The starting design was a 70-residue minibinder that laid two helices against ribosome-binding factor A from Ezakiella.

Target sequence: MDRRRQERINAEIKKVIAGALRDMKDPNVSSLTSVTEVSITNDLSFCDVKFSILGNNKEKNKIIETLKNAEGYFKTKIAKSISIRQVPELRIMLDDSIEYADHINSILKTLNIKHNDDNPLDEIEDYSNGEKYQNDDDFGRE

Starting binder sequence: SEEELTEILEKIYKFLEGLQQKFYDTYIEKMKELVGNEELMEKRRKYYNKVNKKIQEALKKLKKLIKEQQ

On binder helix 1, Ile12, Phe15, Leu19 and Phe23 lined the target helix spanning Ser97 to Ile104, while Lys22 formed salt bridges with target Glu37 and Asp95. On helix 2, Arg44 and Tyr47 met target Leu54, Lys54 paired with target Asp102, and Lys61 and Leu62 rested on target Leu108.

All structures and outcomes here were predicted computationally, and none was tested by experiment. Each trial was compared with the parent, the best design up to that point. Residues belong to the binder unless marked as the target's.

## Trial 1

With leucine in place of Tyr24 and asparagine in place of Lys43, the predicted result was no change in binding. Position 24 had no stable target contact in either form, and Lys43 had only grazed target Leu32, so there was probably little to lose. The parent was kept.

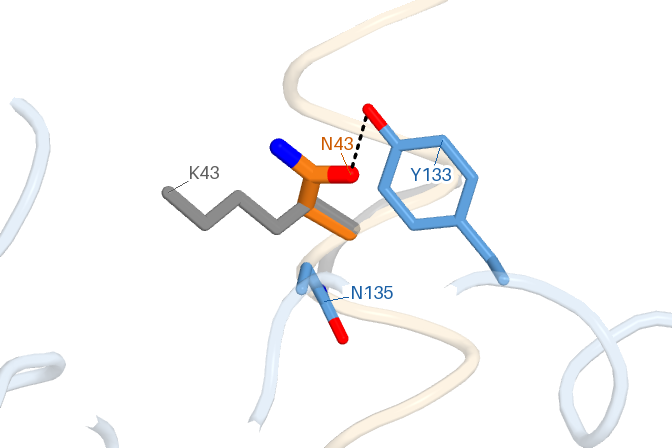
Asparagine (orange) in place of Lys43 (gray, old binder overlaid on the new pose), with target Tyr133 and Asn135 (blue). Each close-up shows one of several predicted models, with close polar atoms joined by dashes; the text goes by what most predictions agree on, which may be fewer bonds.

## Trial 2

The change to tyrosine in place of Lys30 and methionine in place of Ala58 was neutral for modelled binding and was not retained. Tyr30 gave up the lysine's hydrogen bonds to the backbone of target Ser30 and Thr33, while Met58 packed against target Ala101 and Asn105. Loss and gain may have cancelled.

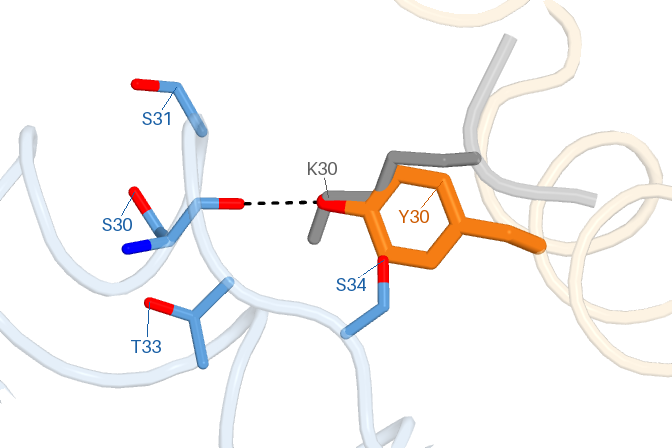
Tyrosine in place of Lys30, with target Ser30, Ser31, Thr33 and Ser34.

## Trial 3

In terms of predicted binding, leucine in place of Phe23 with phenylalanine in place of Leu40 was neither a gain nor a loss. Phe40 lay more fully against target Ser31 and Leu32, but Leu23 lost the contact with target Ser97, perhaps an even trade. The parent stood.

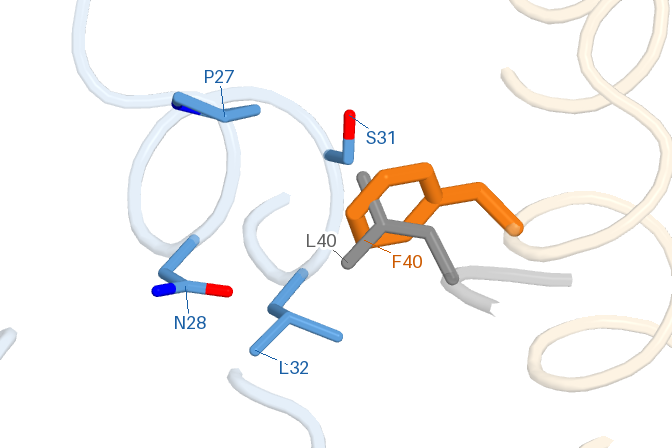
Phenylalanine in place of Leu40, with target Pro27, Asn28, Ser31 and Leu32.

## Trial 4

The variant with tyrosine in place of Arg44 and arginine in place of Lys61 was expected to bind more tightly than the parent. Tyr44 lost a hydrogen bond to target Ser34 but kept those to the backbone of target Ser31 and Leu32, and now packed against target Leu32 as well as Leu54. Arg61 stayed on target Leu108 and hydrogen-bonded to target Asn105, despite approaching the like charge of target Lys109. The pose shifted, and either edit could have been responsible. Both were carried forward.

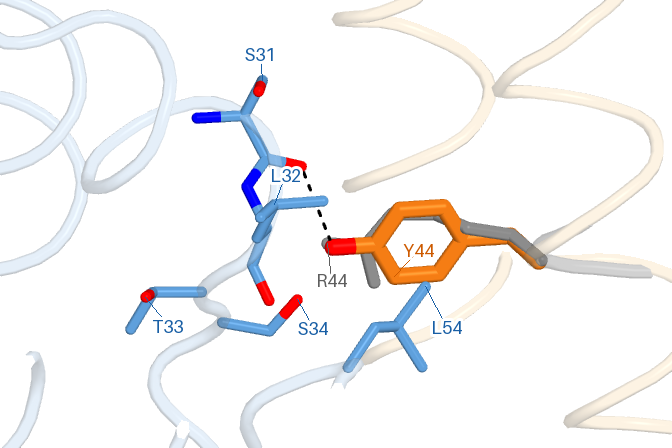
Tyrosine in place of Arg44 (old binder overlaid on the new pose), with target Ser31, Leu32, Thr33, Ser34 and Leu54.

## Trial 5

With glutamine in place of Tyr47 and glutamate in place of Lys50, the computed result was a large loss of binding. The variant could not be placed reliably on the target and was dropped. Removing the ring that covered target Leu54 was a plausible cause, although the charge reversal at position 50 could also have contributed.

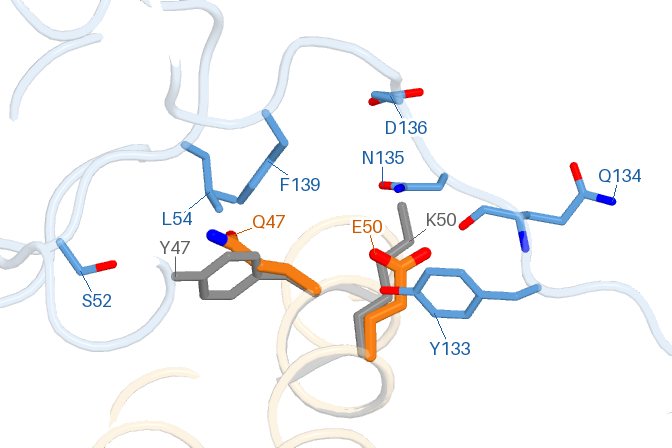
Glutamine in place of Tyr47 and glutamate in place of Lys50 (variant overlaid on the earlier pose), with target residues including Ser52, Leu54 and Tyr133.

## Trial 6

The change to tryptophan in place of Phe15 and serine in place of Leu16 hurt predicted binding and was discarded. Trp15 still met target Tyr100, but the small, polar Ser16 lost the leucine's contact with target Ile104. Lost hydrophobic packing was a likely cause, though tryptophan's bulk was not excluded.

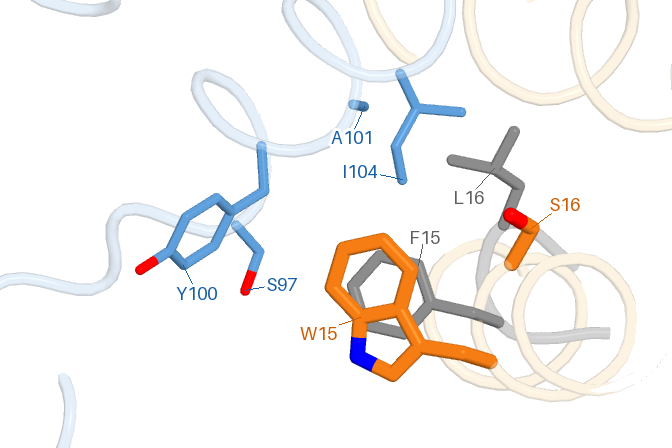
Tryptophan in place of Phe15 and serine in place of Leu16, with target Ser97, Tyr100, Ala101 and Ile104.

## Trial 7

In terms of modelled binding, valine in place of Thr26 with isoleucine in place of Leu40 was a step backward. The pose moved, yet Val26 still rested on target Thr36 and position 40 remained marginal, so the contacts offered no clear explanation. The parent was kept.

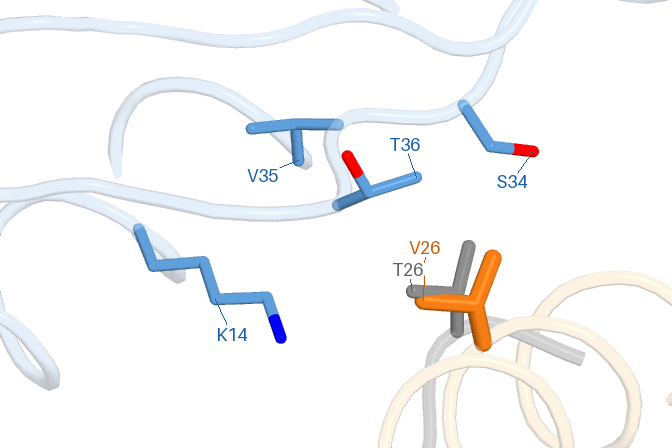
Valine in place of Thr26, with target Lys14, Ser34, Val35 and Thr36.

## Trial 8

Taken alone, histidine in place of Tyr44 was predicted to tighten binding, and it entered the parent. His44 kept the packing against target Leu32 and Leu54 and the hydrogen bond to the target Ser31 backbone. The bond to target Leu32 disappeared, as did that from Arg61 to target Asn105. The smaller ring may have fitted better, but the contacts did not account for the gain.

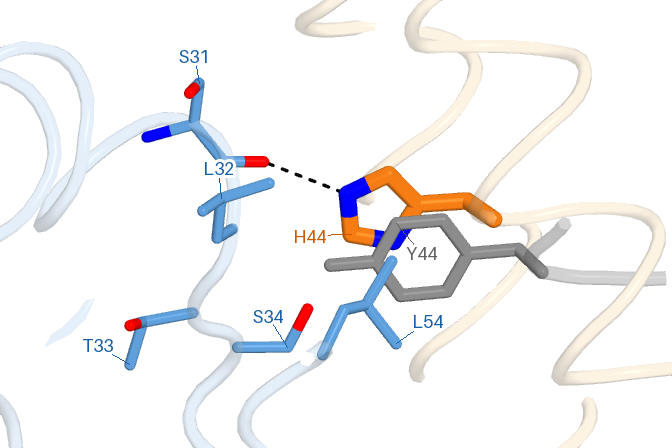
Histidine in place of Tyr44, with target Ser31, Leu32, Thr33, Ser34 and Leu54.

## Trial 9

With histidine in place of Lys22 and valine in place of Lys43, the predicted result was a large loss of binding. Lys22 had bridged target Glu37 and Asp95 and hydrogen-bonded to target Ser97, whereas the shorter, mostly uncharged histidine held no lasting contact. This probably dominated, although position 43 also drew back from target Leu54. Neither edit was kept.

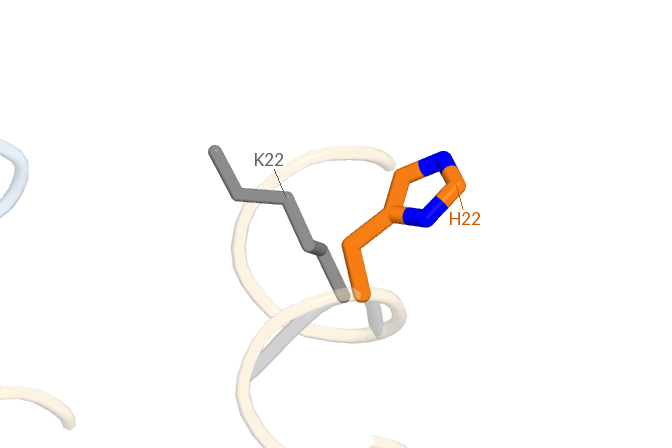
Histidine in place of Lys22 (old binder overlaid on the new pose), with no target residue near enough to draw.

## Trial 10

The change to lysine in place of Glu57 was neutral for computed binding and was not adopted. Both side chains lay against target Asn105, suggesting that charge mattered little here. Arg61 regained hydrogen bonding to that residue without evident benefit.

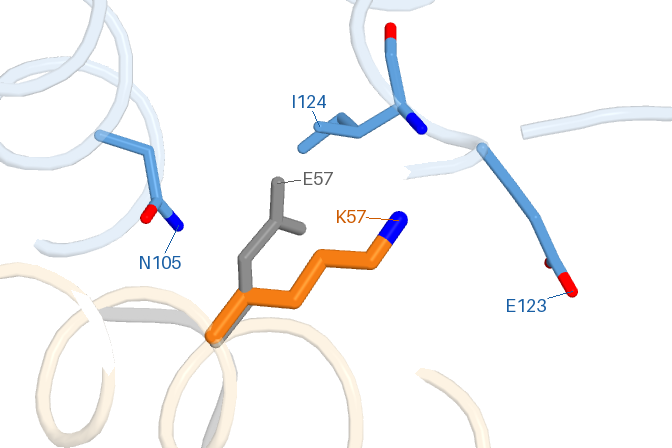
Lysine in place of Glu57 (old binder overlaid on the new pose), with target Asn105, Glu123 and Ile124.

## Trial 11

In terms of predicted binding, glutamine in place of Glu57 was neither a gain nor a loss. The uncharged side chain also rested on target Asn105, again pointing to a tolerant position. The parent stood.

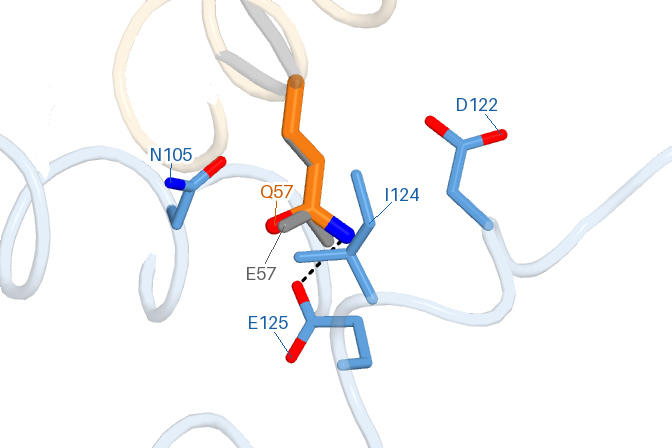
Glutamine in place of Glu57 (old binder overlaid on the new pose), with target Asn105, Asp122, Ile124 and Glu125.

## Trial 12

The variant with phenylalanine in place of Leu9, histidine in place of Lys22, leucine in place of Lys30 and asparagine in place of Lys54 was expected to bind far less tightly than the parent. It yielded no trustworthy pose and was dropped. The lysines had supplied salt bridges to target Glu37, Asp95 and Asp102 and hydrogen bonds to the target backbone. Their removal probably mattered, but no single edit could be blamed.

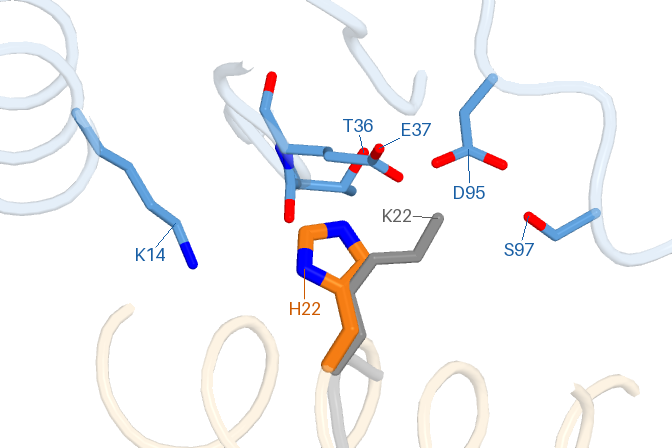
Histidine in place of Lys22 (variant overlaid on the earlier pose), with target Lys14, Thr36, Glu37, Asp95 and Ser97.

## Trial 13

With isoleucine in place of Lys11 and lysine in place of Arg61, the modelled result was no change in binding. A salt bridge from Lys11 to target Glu125 vanished, while Lys61 still covered target Leu108. Neither that bridge nor the arginine seemed essential. The parent was kept.

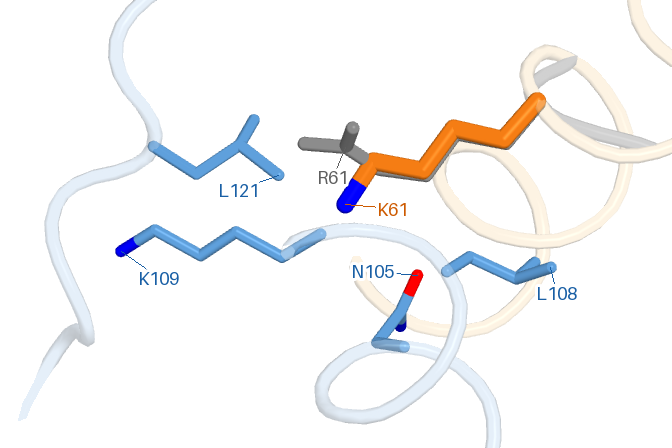
Lysine in place of Arg61 (old binder overlaid on the new pose), with target Asn105, Leu108, Lys109 and Leu121.

## Trial 14

The change to phenylalanine in place of Leu19 and tyrosine in place of Phe23 severely hurt predicted binding and was discarded. Tyr23 gained a hydrogen bond to target Ser52 and packed against target Thr36, but the pose moved and Lys22 lost its contacts with target Thr36 and Ser97. The added bulk may have displaced the lysine.

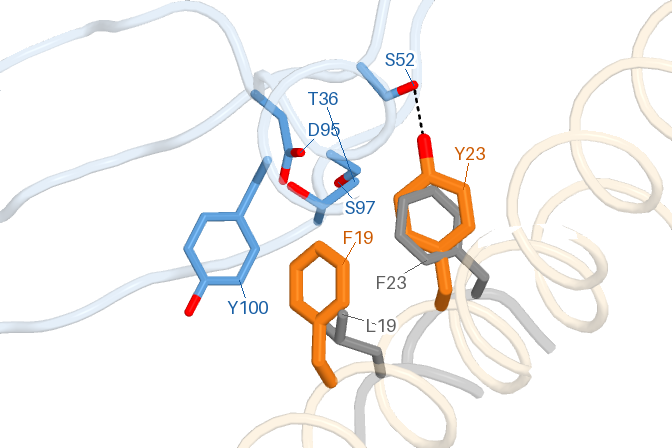
Phenylalanine in place of Leu19 and tyrosine in place of Phe23, with target Thr36, Ser52, Asp95, Ser97 and Tyr100.

## Trial 15

In terms of computed binding, the combination of asparagine in place of Asp25, methionine in place of Leu40, leucine in place of Ile55 and alanine in place of Glu57 was an improvement over the parent. The flexible Met40 reached target Leu32 as well as Ser31, while the other edited residues made little or no contact. As the pose shifted, Leu16 met target Ala101 and both Lys30 and Leu34 met target Ser31, although His44 left target Leu32 and Phe23 left target Ser97. This repacking may explain the gain, which no edit could claim alone. All were carried forward.

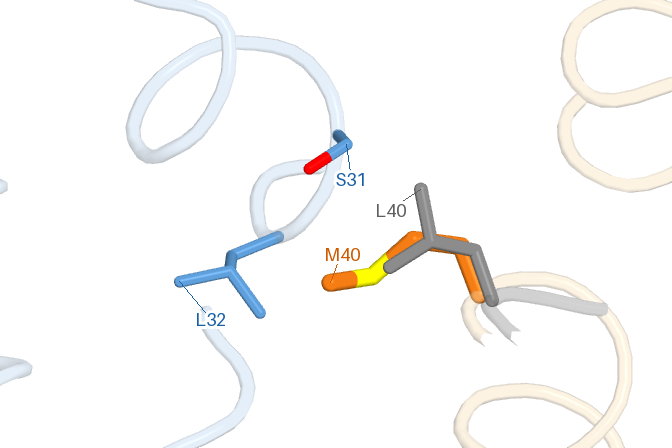
Methionine in place of Leu40 (old binder overlaid on the new pose), with target Ser31 and Leu32.

## Trial 16

With glutamine in place of Glu33, arginine in place of His44, tyrosine in place of Lys50 and leucine in place of Arg61, the predicted result was a large loss of binding. Arg44 restored hydrogen bonds to target Leu32 and Ser34, but Leu61 could not keep the one to target Asn105, and Leu16, Met40 and Ala58 each lost packing. The lost contacts may have outweighed the new ones, though the cause was not isolated. The parent stood.

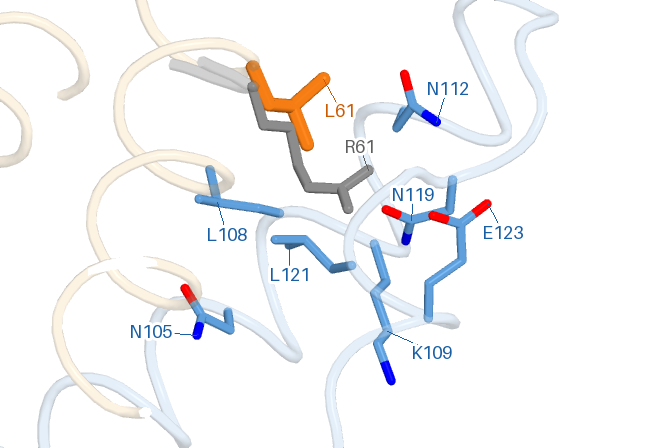
Leucine in place of Arg61, with target residues including Asn105, Leu108, Asn112 and Leu121.

## Trial 17

The variant with tyrosine in place of Phe15 and isoleucine in place of Ala58 was expected to bind more tightly than the parent. Tyr15 preserved the contacts with target Tyr100 and Ile104, while Ile58 reached target Ala101 in addition to Asn105. Fuller packing was a possible reason, but methionine had made the same contacts in the neutral trial 2, so side-chain shape or the accompanying edits may have mattered. Both edits were kept.

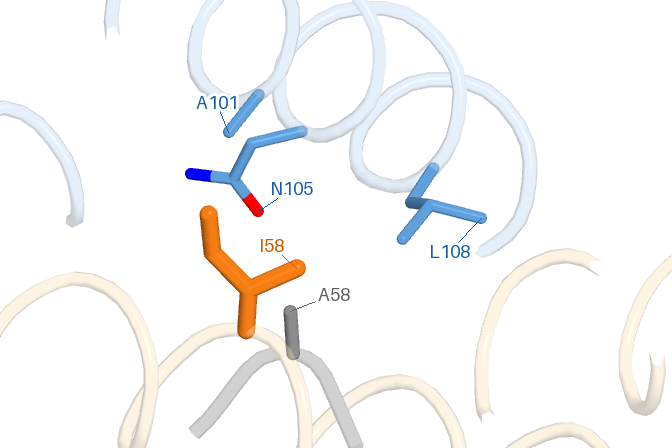
Isoleucine in place of Ala58, with target Ala101, Asn105 and Leu108.

## Final design

The design from trial 17 was the best overall, with a confidently modelled interface and far better predicted binding than the start. It carried Tyr15, Asn25, Met40, His44, Leu55, Ala57, Ile58 and Arg61.

Final binder sequence: SEEELTEILEKIYKYLEGLQQKFYNTYIEKMKELVGNEEMMEKHRKYYNKVNKKLQAILKRLKKLIKEQQ

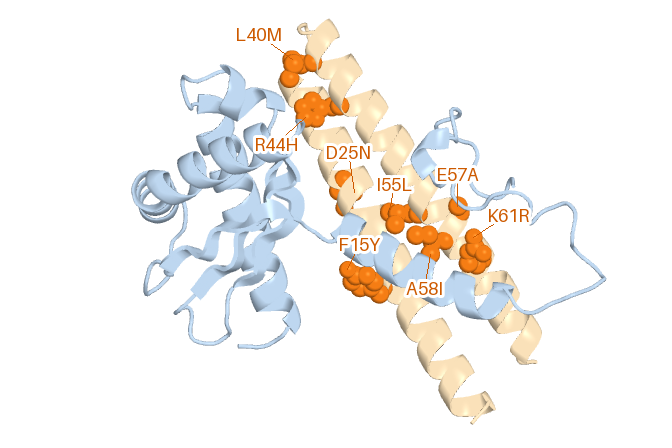
The final complex, with the target pale blue, the binder pale orange and side chains that differ from the start as orange spheres.

The predictions favored hydrophobic cover along the target helix from Ile98 to Leu111, including an aromatic ring at binder position 15 and aliphatic side chains at 12, 16, 58, 62 and 65. Around target Ser31, Leu32 and Leu54, they preferred histidine to tyrosine at 44, the only gain traced to a single edit, in a design that also had methionine at 40 and tyrosine at 47. They favored keeping Lys22 against target Glu37 and Asp95 and, less certainly, Lys54 against target Asp102. Position 57 tolerated either charge or none, and 61 accepted lysine or arginine. The changes to avoid, all inferred from combined edits, were removing the charge at 22, putting smaller polar residues at 16 or 47, and enlarging 19 and 23 together.